Mutating an antibody Fv against an Anaerobranca DUF2508 domain-containing protein

Target sequence: MKEILELSKQLQEAIKRRDQYELQANLVDKELFDAIYSKYLAEVEYINYIIKQAKALYDREDFHILRKKKNGRKIK

Starting Fv, numbered sequentially along each chain: VH: EVQLQESGPSLVKPSQTLSLTCSVTGDSITLLLLSWIRKFPGNKLEYMGYIDFYGLKEYHPSLKSRISITRDTSKNQYYLQLNSVTTEDTATYYCASLANRVWGAGTTVTVSS VL: DIVLTQSPATLSVTPGDSVSLSCRASQSIFNALHWYQQKSHESPRLLIKYASELESGIPSRFSGSGSGTDFTLSINSVETEDFGMYFCQQRLETLRTFGGGTKLEIK

Predicted structure:
């Protein structure tokens, strides 16, 4: 639960940074544009990484919860 | 202030290629990421794809075999090409930029015999 | 493949009513949901960012809530200029998707 919440916070911040870099590209000189574009791409890759980590963690939690429910119902 | 305007034919026959232009004022398109989005007669929106600041592209999987998004930086224009159209491609077509905050007025294309 | 399902498809109200519009995602999109308004003969306008953040220049009667898979757009005391289409959009992936829309119309 805390791990999923922490990944969610990181993802929310990364999504906002990605979008902010897209907006900033319109406001900077060409010399700075390459730096902004590199940061944009880095956030895109980072978001993909966090999604992958969240899916792996979520699948692990679902499996654990499902095993708990199965055992509880069988005891009944 | 960035402004976008779509243009192109209002009527296209089935099996033909739909070609649209998005003209941009207020900034160079080398500094923009441009999305093409369409609205069907039933008021549904479809994100068709985008072309980024350096010309890298990503297309909706359902359109990938038929779509091409390109640009001409010297004319400050983007282009949408959709091959082999059917009546199901009848829609209002929009270009949008600045994290989808700025949209063109849209252009309606009817695909009919 | 992230699908967004909006309900109801149509909502008929009288000016002054307060309403809620629903958007459900087929998988968790965290808070990566935007809300757009589109009035007749206009282009879409961004209302709400990241599920709950009001876009600059949008009246405070609009608000958003939710995270994960269930999201709500609320309009407190609908005004006559608020009638039109409302769309949710996921921005988790670089290939965005839109919900099917809710039409807000006068009763």
């Amino acid at each position: 639960m805390k791990e999923i919440l922490e990944l969610s916070k990181q993802l929310q911040e990364a999504i906002k940074r990605r979008d902010q870099y897209e907006l900033q590209a319109n406001l900077v000189d060409k010399e700075l544009f390459d730096a902004i574009y590199s940061k944009y791409l880095a956030e895109v890759e980072y978001i993909n990484y966090i999604i992958k980590q969240a899916k792996a963690l979520y699948d692990r939690e679902d499996f654990h919860i499902l095993r708990k429910k199965k055992n509880g119902r069988k005891i009944k | 202030e960035v402004q976008l305007q779509e243009s192109g034919p209002s009527l296209v026959k089935p099996s033909q290629t739909l070609s649209l232009t998005c003209s941009v004022t207020g900034d160079s398109i080398t500094l923009l990421l441009l999305s093409w989005i369409r609205k069907f007669p039933g008021n549904k929106l479809e994100y068709m794809g985008y072309i980024d600041f350096y010309g890298l592209k990503e297309y909706h999987p359902s359109l990938k075999s038929r779509i091409s998004i390109t640009r001409d930086t010297s004319k400050n224009q983007y282009y949408l090409q959709l091959n082999s159209v059917t009546t199901e491609d009848t829609a209002t077509y929009y270009c949008a930029s600045l994290a989808n905050r700025v949209w063109g007025a849209g252009t309606t294309v009817t695909v009919s015999s | 493949d992230i699908v967004l399902t909006q309900s109801p498809a149509t909502l008929s109200v009288t000016p002054g009513d307060s309403v809620s519009l629903s958007c459900r995602a087929s998988q968790s999109i965290f808070n990566a949901l935007h809300w757009y308004q589109q009035k007749s003969h206009e282009s879409p306008r961004l209302l709400i960012k990241y599920a709950s953040e009001l876009e600059s220049g949008i009246p405070s009667r609009f608000s958003g809530s939710g995270s994960g898979t269930d999201f709500t757009l609320s309009i407190n005391s609908v005004e006559t200029e608020d009638f039109g289409m409302y769309f949710c959009q996921q921005r988790l992936e670089t290939l965005r998707t839109f919900g099917g829309g809710t039409k807000l119309e006068i009763k």

All structures and effects were computed, and none came from experiment.

Step 1. The binder bearing lysine in place of VH Tyr54 was predicted to outperform the starting design. The tyrosine, in CDR-H2, had rested against target Phe33 and Tyr37 and hydrogen-bonded to Asp34. Lysine gave up Phe33, kept Tyr37 and formed a salt bridge with Asp34, suggesting that a positive charge suited this acidic spot. This design became the incumbent.

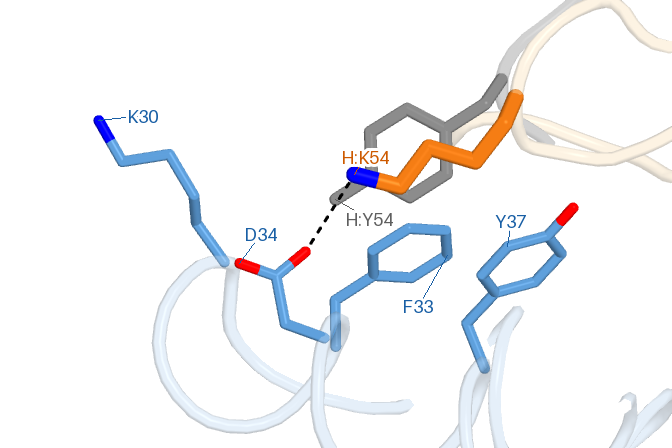
VH Tyr54 (old side chain, gray) replaced by lysine (new, orange), with target Lys30, Phe33, Asp34 and Tyr37 (blue). These views use one predicted model apiece and draw its polar contacts as dashes; the text goes by what most predictions agree on, which may be fewer bonds.

Step 2. With valine installed in place of VH Arg101, the design was expected to be an equivalent binder. The CDR-H3 arginine had only grazed target Leu23, and valine made no lasting contact, so there was apparently little to lose. The incumbent stayed.

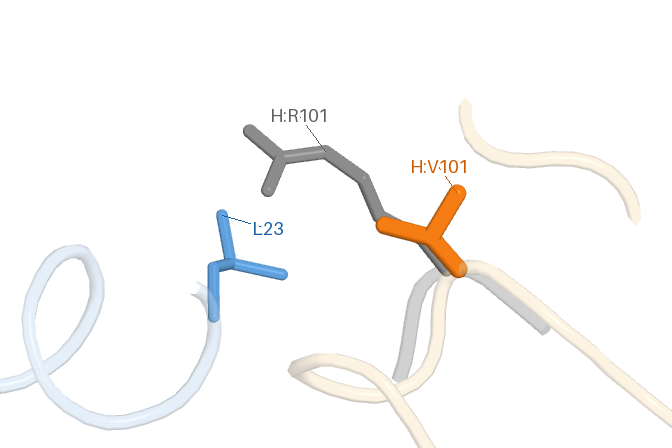
Valine in place of VH Arg101, with target Leu23.

Step 3. Given threonine in place of VL Ser28, the complex was modelled to be about as stable as before. Neither small hydroxyl side chain engaged the target consistently from this CDR-L1 position. The mutation was not kept.

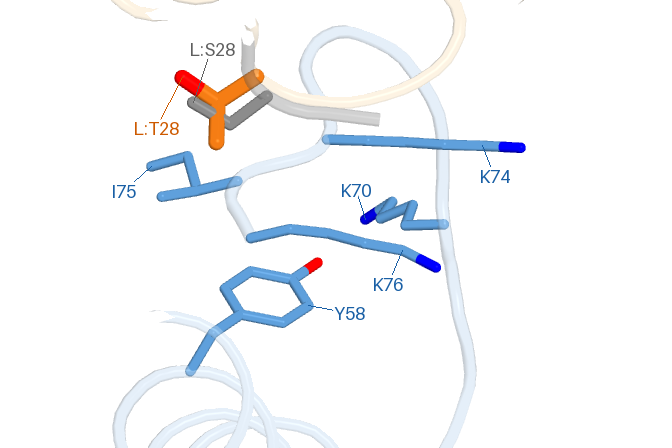
Threonine in place of VL Ser28, with target Tyr58, Lys70, Lys74, Ile75 and Lys76.

Step 4. The predicted change in binding for arginine in place of VL Phe30 and lysine in place of VL Ala32 was a large decrease. Phenylalanine had lain against target Ser8, Leu11 and Ala54, while alanine had brushed Ile15. The variant could not be placed reliably, leaving its contacts unknown. Long, charged side chains probably suited this largely nonpolar patch poorly, though their effects could not be separated. Both were discarded.

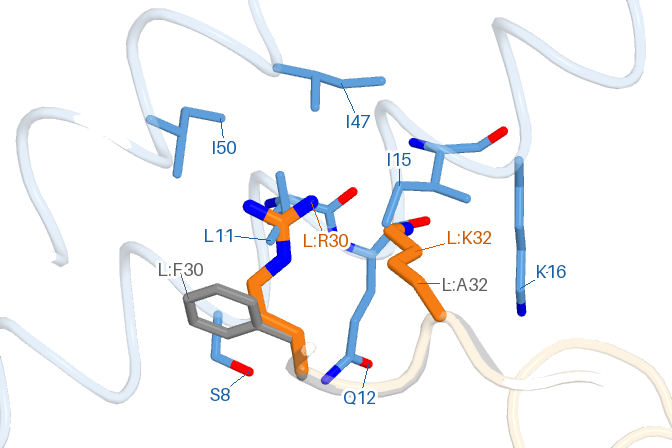
Arginine and lysine in place of VL Phe30 and Ala32, laid onto the earlier pose, with target Ser8, Leu11, Gln12, Ile15, Lys16, Ile47 and Ile50.

Step 5. The binder bearing isoleucine in place of VL Ser28 and tryptophan in place of VL Tyr50 was predicted to underperform the incumbent. Isoleucine reached target Tyr58, and VL Ala32 and Leu92 gained contact with target Ile15. In CDR-L2, tryptophan lay along target Ile15, Lys16 and Asp19 but lacked the tyrosine's hydrogen bond to Asp19. That loss may have outweighed the added nonpolar contact, although neither mutation was tested alone. Neither was kept.

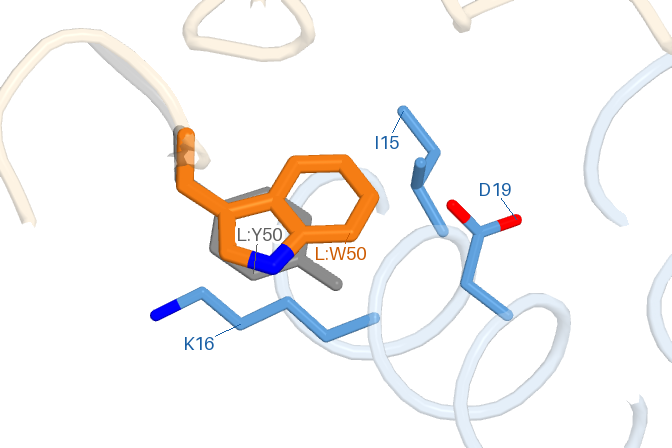
Tryptophan in place of VL Tyr50, with target Ile15, Lys16 and Asp19.

Step 6. With phenylalanine installed in place of VH Arg101, the design was computed to be an inferior binder. Like valine, the ring found no stable partner on the target. Nearby, VH Ala99 traded its backbone hydrogen bond to target Glu22 for simple contact, and VH Asn100 gained a bond to target Asn26. These mixed changes did not clearly explain the decline. Arginine stayed.

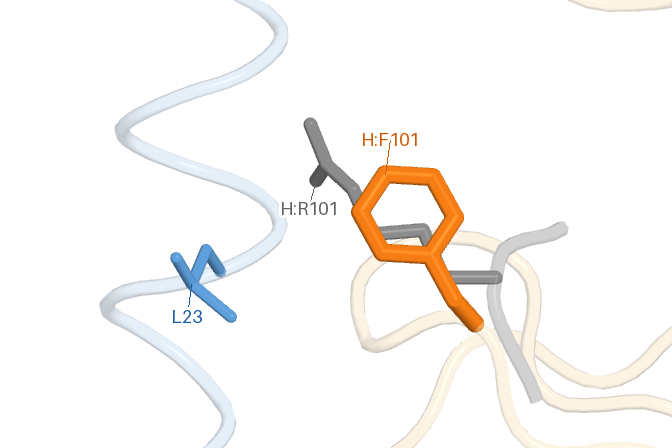
Phenylalanine in place of VH Arg101, with target Leu23.

Step 7. Once the binder acquired tryptophan in place of VL Phe30, the complex was predicted to be more stable. Tryptophan preserved the contacts with target Ser8, Leu11 and Ala54 and added a hydrogen bond to Ser8, while VL Ala32 settled against target Ile15. A larger aromatic with a polar group seemed to suit this nonpolar patch edged by a serine. This design became the incumbent.

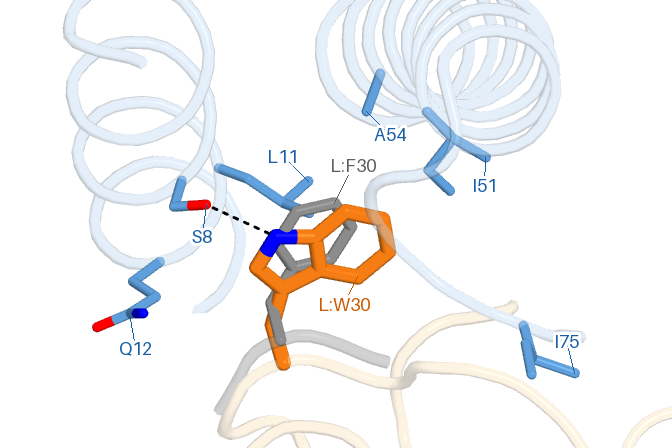
Tryptophan in place of VL Phe30, with target Ser8, Leu11, Gln12, Ile51, Ala54 and Ile75.

Step 8. For arginine in place of VH Leu31 and glycine in place of VL Glu93, the computed change in binding was essentially none. The CDR-H1 leucine had touched target Asn26 and Phe33. Arginine kept Asn26, left Phe33, reached Asp29 and hydrogen-bonded to the backbone of target Ala25 and Val28. In CDR-L3, glycine made a backbone hydrogen bond to target Arg18, which glutamate had only skimmed. VL Ala32 and Leu92 lost touch with target Ile15 and Leu11, respectively, so gains and losses may have cancelled. The incumbent stayed.

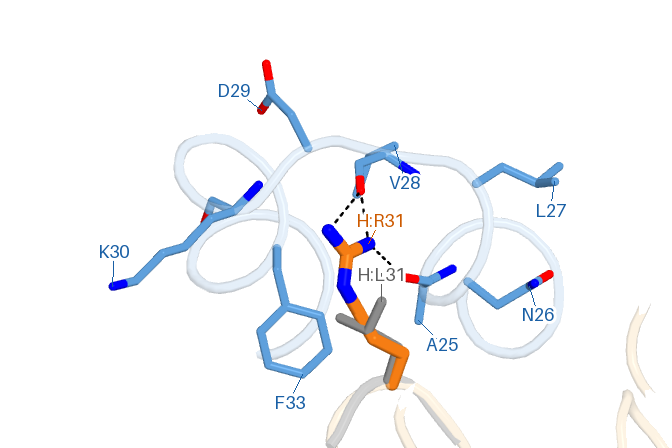
Arginine in place of VH Leu31, with target Ala25, Asn26, Leu27, Val28, Asp29, Lys30 and Phe33.

Step 9. The binder bearing aspartate in place of VL Asn31 was predicted to perform like the incumbent. The similarly shaped side chains both leaned on target Gln12, and the new charge found no salt-bridge partner. Asparagine was retained.

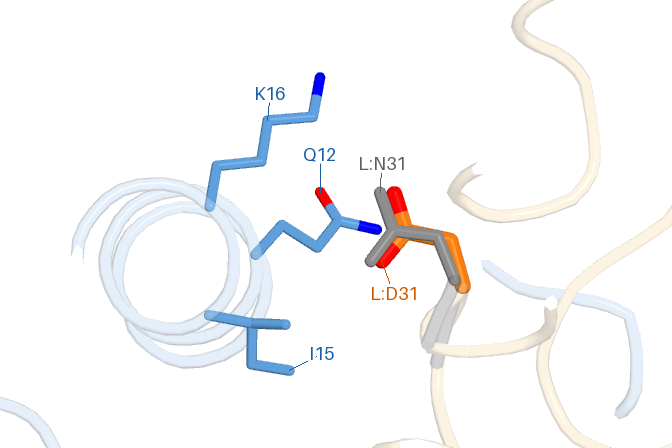
Aspartate in place of VL Asn31, with target Gln12, Ile15 and Lys16.

Step 10. With arginine installed in place of VL Tyr50 and alanine in place of VL Glu53, the design was expected to be a far inferior binder. Tyrosine had covered target Ile15, Lys16 and Asp19 and hydrogen-bonded to Asp19, while glutamate had formed a salt bridge with Lys16. No trustworthy binding arrangement emerged for the variant. Removing the ring and the acid while bringing a positive charge near target Lys16 plausibly undid this patch. Both mutations were discarded.

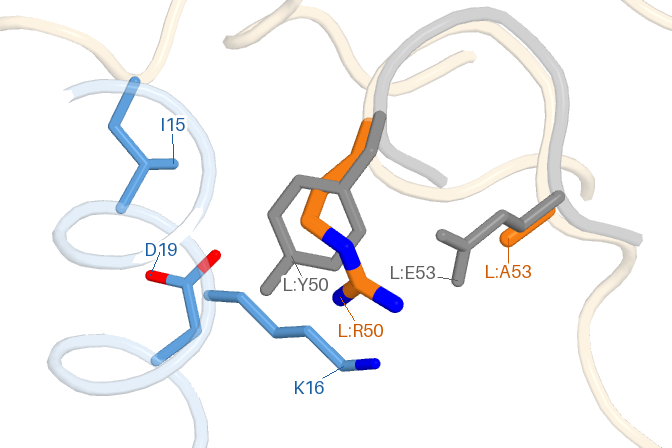
Arginine and alanine in place of VL Tyr50 and Glu53, with target Ile15, Lys16 and Asp19.

Step 11. Given serine in place of VL Arg91 and glycine in place of VL Glu93, the complex was modelled to be more stable. The CDR-L3 arginine had formed a salt bridge with target Asp19 but sat close to the like-charged Arg18. Serine shed both interactions and kept the backbone hydrogen bond to Arg18, which glycine, like glutamate, only brushed. VH Asn100 gained a hydrogen bond to target Asn26, while VH Ala99 lost its bond to target Glu22. Relief of repulsion may have outweighed the lost salt bridge, but neither mutation was isolated. Both entered the incumbent.

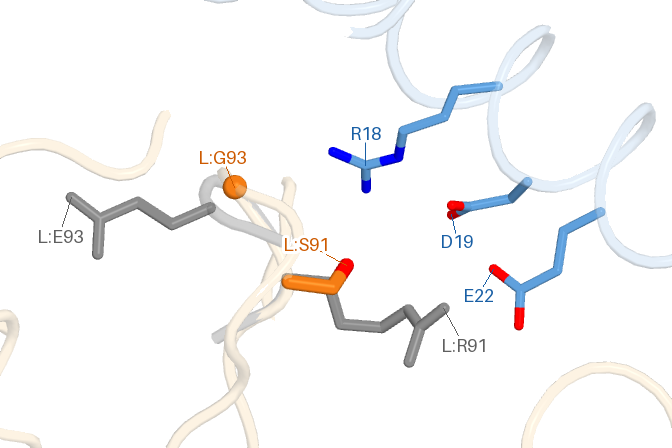
Serine and glycine in place of VL Arg91 and Glu93, with target Arg18, Asp19 and Glu22.

Step 12. The predicted effect on binding of tyrosine in place of VH Thr30 and arginine in place of VL Leu92 was a large decrease. Threonine had scarcely reached target Phe33, whereas tyrosine met Val28, Lys30 and Phe33. Arginine kept the leucine's contact with target Ile51 and backbone bond to Arg18, but brought its charge near Lys55. The binder shifted, and VH Asp27 and Leu31 lost their hold on target Asn26. Repulsion, added bulk or both could have been responsible. The incumbent stayed.

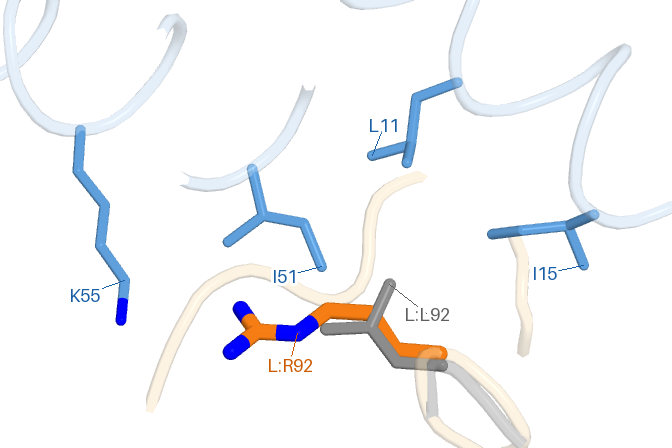
Arginine in place of VL Leu92, with target Leu11, Ile15, Ile51 and Lys55.

Step 13. The binder bearing arginine in place of VH Leu32 was predicted to underperform the incumbent. Arginine still touched target Asn26, but VH Asp27 lost its hydrogen bond to that residue, and VH Leu31 parted from target Asn26 and Phe33. The longer, charged side chain appeared to unsettle its CDR-H1 neighbours. Leucine was retained.

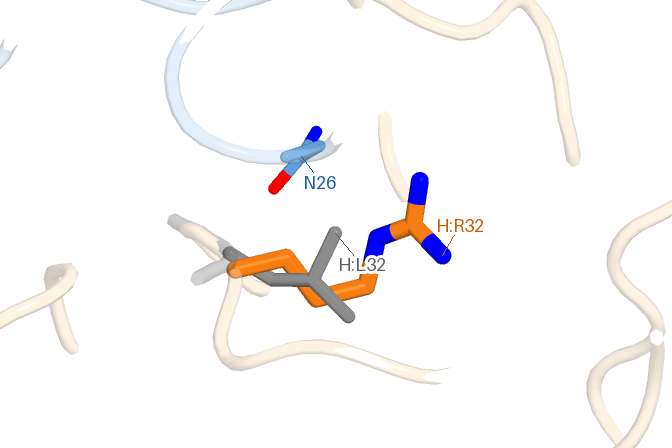
Arginine in place of VH Leu32, with target Asn26.

Step 14. With asparagine installed in place of VL Leu92, the design was computed to be a much poorer binder. Contact with target Ile51 survived, but the backbone hydrogen bond to Arg18 disappeared, and CDR-H3 contacts rearranged, costing VH Asn100 its bond to target Asn26. Together with step 12, this suggested that the position needed a nonpolar side chain beside target Ile51. The mutation was dropped.

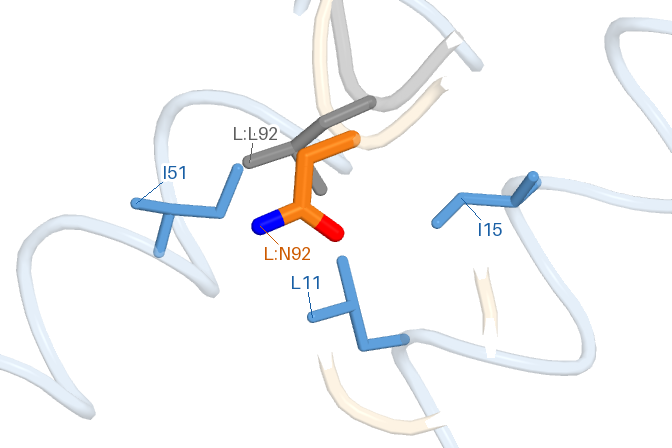
Asparagine in place of VL Leu92, with target Leu11, Ile15 and Ile51.

Step 15. Once the binder acquired arginine in place of VH Leu56, the complex was expected to be about as stable as before. The CDR-H2 leucine had grazed target Tyr37, and arginine hydrogen-bonded to it. The bond may have done little more than replace bonds to water. The incumbent stayed.

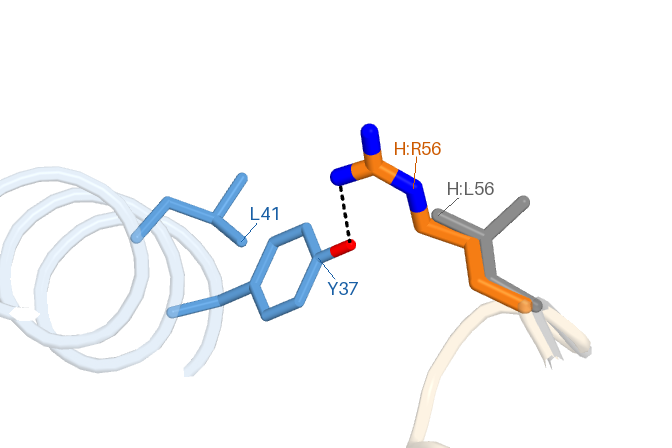
Arginine in place of VH Leu56, with target Tyr37 and Leu41.

Step 16. For tyrosine in place of VL Trp30, the modelled change in binding was negligible. Tyrosine still covered target Ser8 and Leu11, without the hydrogen bond to Ser8 or the contact with Ala54. A large aromatic face therefore seemed to matter more than either interaction. Tryptophan was retained.

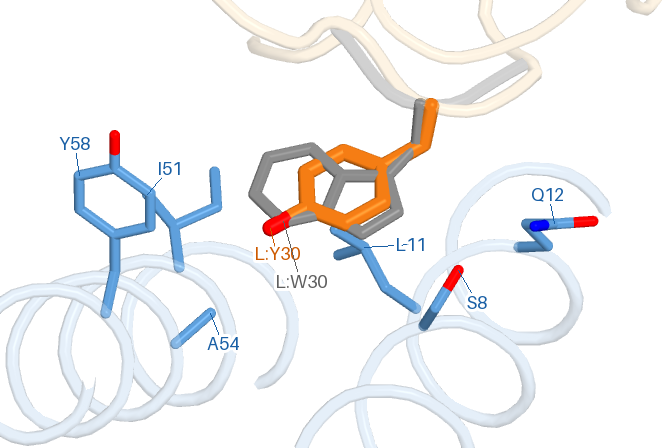
Tyrosine in place of VL Trp30, with target Ser8, Leu11, Gln12, Ile51, Ala54 and Tyr58.

Step 17. The binder bearing methionine in place of VL Gly93 was predicted to match the incumbent. Glycine had only skimmed target Arg18, whereas methionine reached Ile51. VL Thr94 meanwhile exchanged its contact with target Val44 for a hydrogen bond to Tyr40, apparently an even trade overall. Glycine stayed.

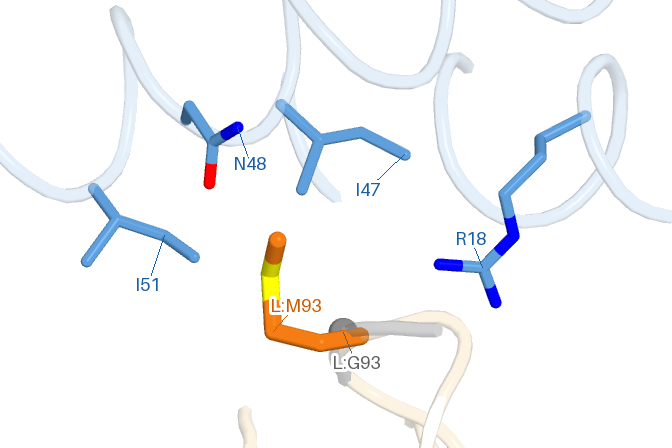
Methionine in place of VL Gly93, with target Arg18, Ile47, Asn48 and Ile51.

Step 18. With valine installed in place of VL Tyr50, the design was expected to be a far inferior binder. Tyrosine had lain along target Lys16 and Asp19 and hydrogen-bonded to Asp19, while the short valine made only glancing contact with Lys16. Consistent with steps 5 and 10, the position seemed to need both the ring's reach and its hydroxyl. The mutation was discarded.

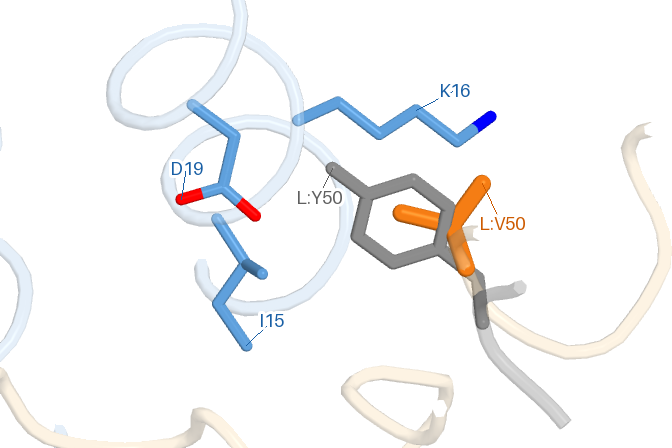
Valine in place of VL Tyr50, with target Ile15, Lys16 and Asp19.

The best design was the incumbent from step 11, carrying VH Lys54 and VL Trp30, Ser91 and Gly93. It was predicted to bind far better than the starting design, with a confidently modelled interface.

Final sequence: VH: EVQLQESGPSLVKPSQTLSLTCSVTGDSITLLLLSWIRKFPGNKLEYMGYIDFKGLKEYHPSLKSRISITRDTSKNQYYLQLNSVTTEDTATYYCASLANRVWGAGTTVTVSS VL: DIVLTQSPATLSVTPGDSVSLSCRASQSIWNALHWYQQKSHESPRLLIKYASELESGIPSRFSGSGSGTDFTLSINSVETEDFGMYFCQQSLGTLRTFGGGTKLEIK

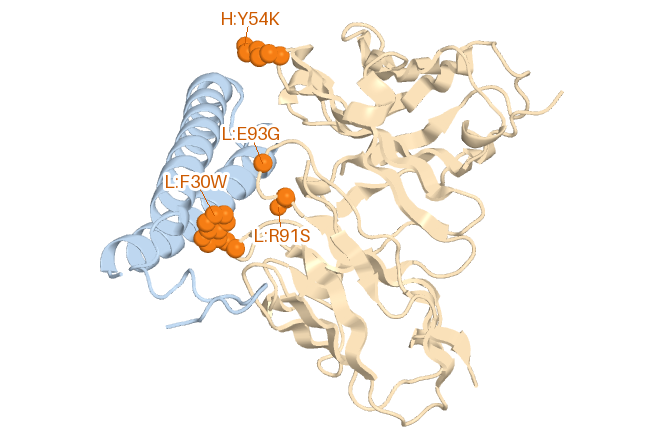
The final complex, with the target pale blue, the binder pale orange and the side chains that differ from the start as orange spheres.

Against this target, the predictions favored a large aromatic, tryptophan or tyrosine, at VL position 30 over target Ser8 and Leu11. They also favored VL Tyr50 bonded to target Asp19, with the acidic VL Glu53 paired to target Lys16. In CDR-L3 they preferred the nonpolar VL Leu92 against target Ile51 and, as a pair, small uncharged residues at VL 91 and 93 near target Arg18, although methionine was tolerated at 93.

On VH, they favored Leu32 beside target Asn26 and lysine at position 54 near target Asp34 and Tyr37, although its salt bridge was absent from the final model. VH Phe53, lying across target Phe33, Tyr37 and Tyr40, and VL Arg96, paired with target Glu22, also carried the modelled interface but were never varied.

The predictions argued against charged residues at VL 30 and 32 together, polar or charged ones at VL 92, replacement of VL Tyr50, arginine at VH 32 and phenylalanine at VH 101. New contacts at VH 56 or VL 93 brought no predicted gain on their own.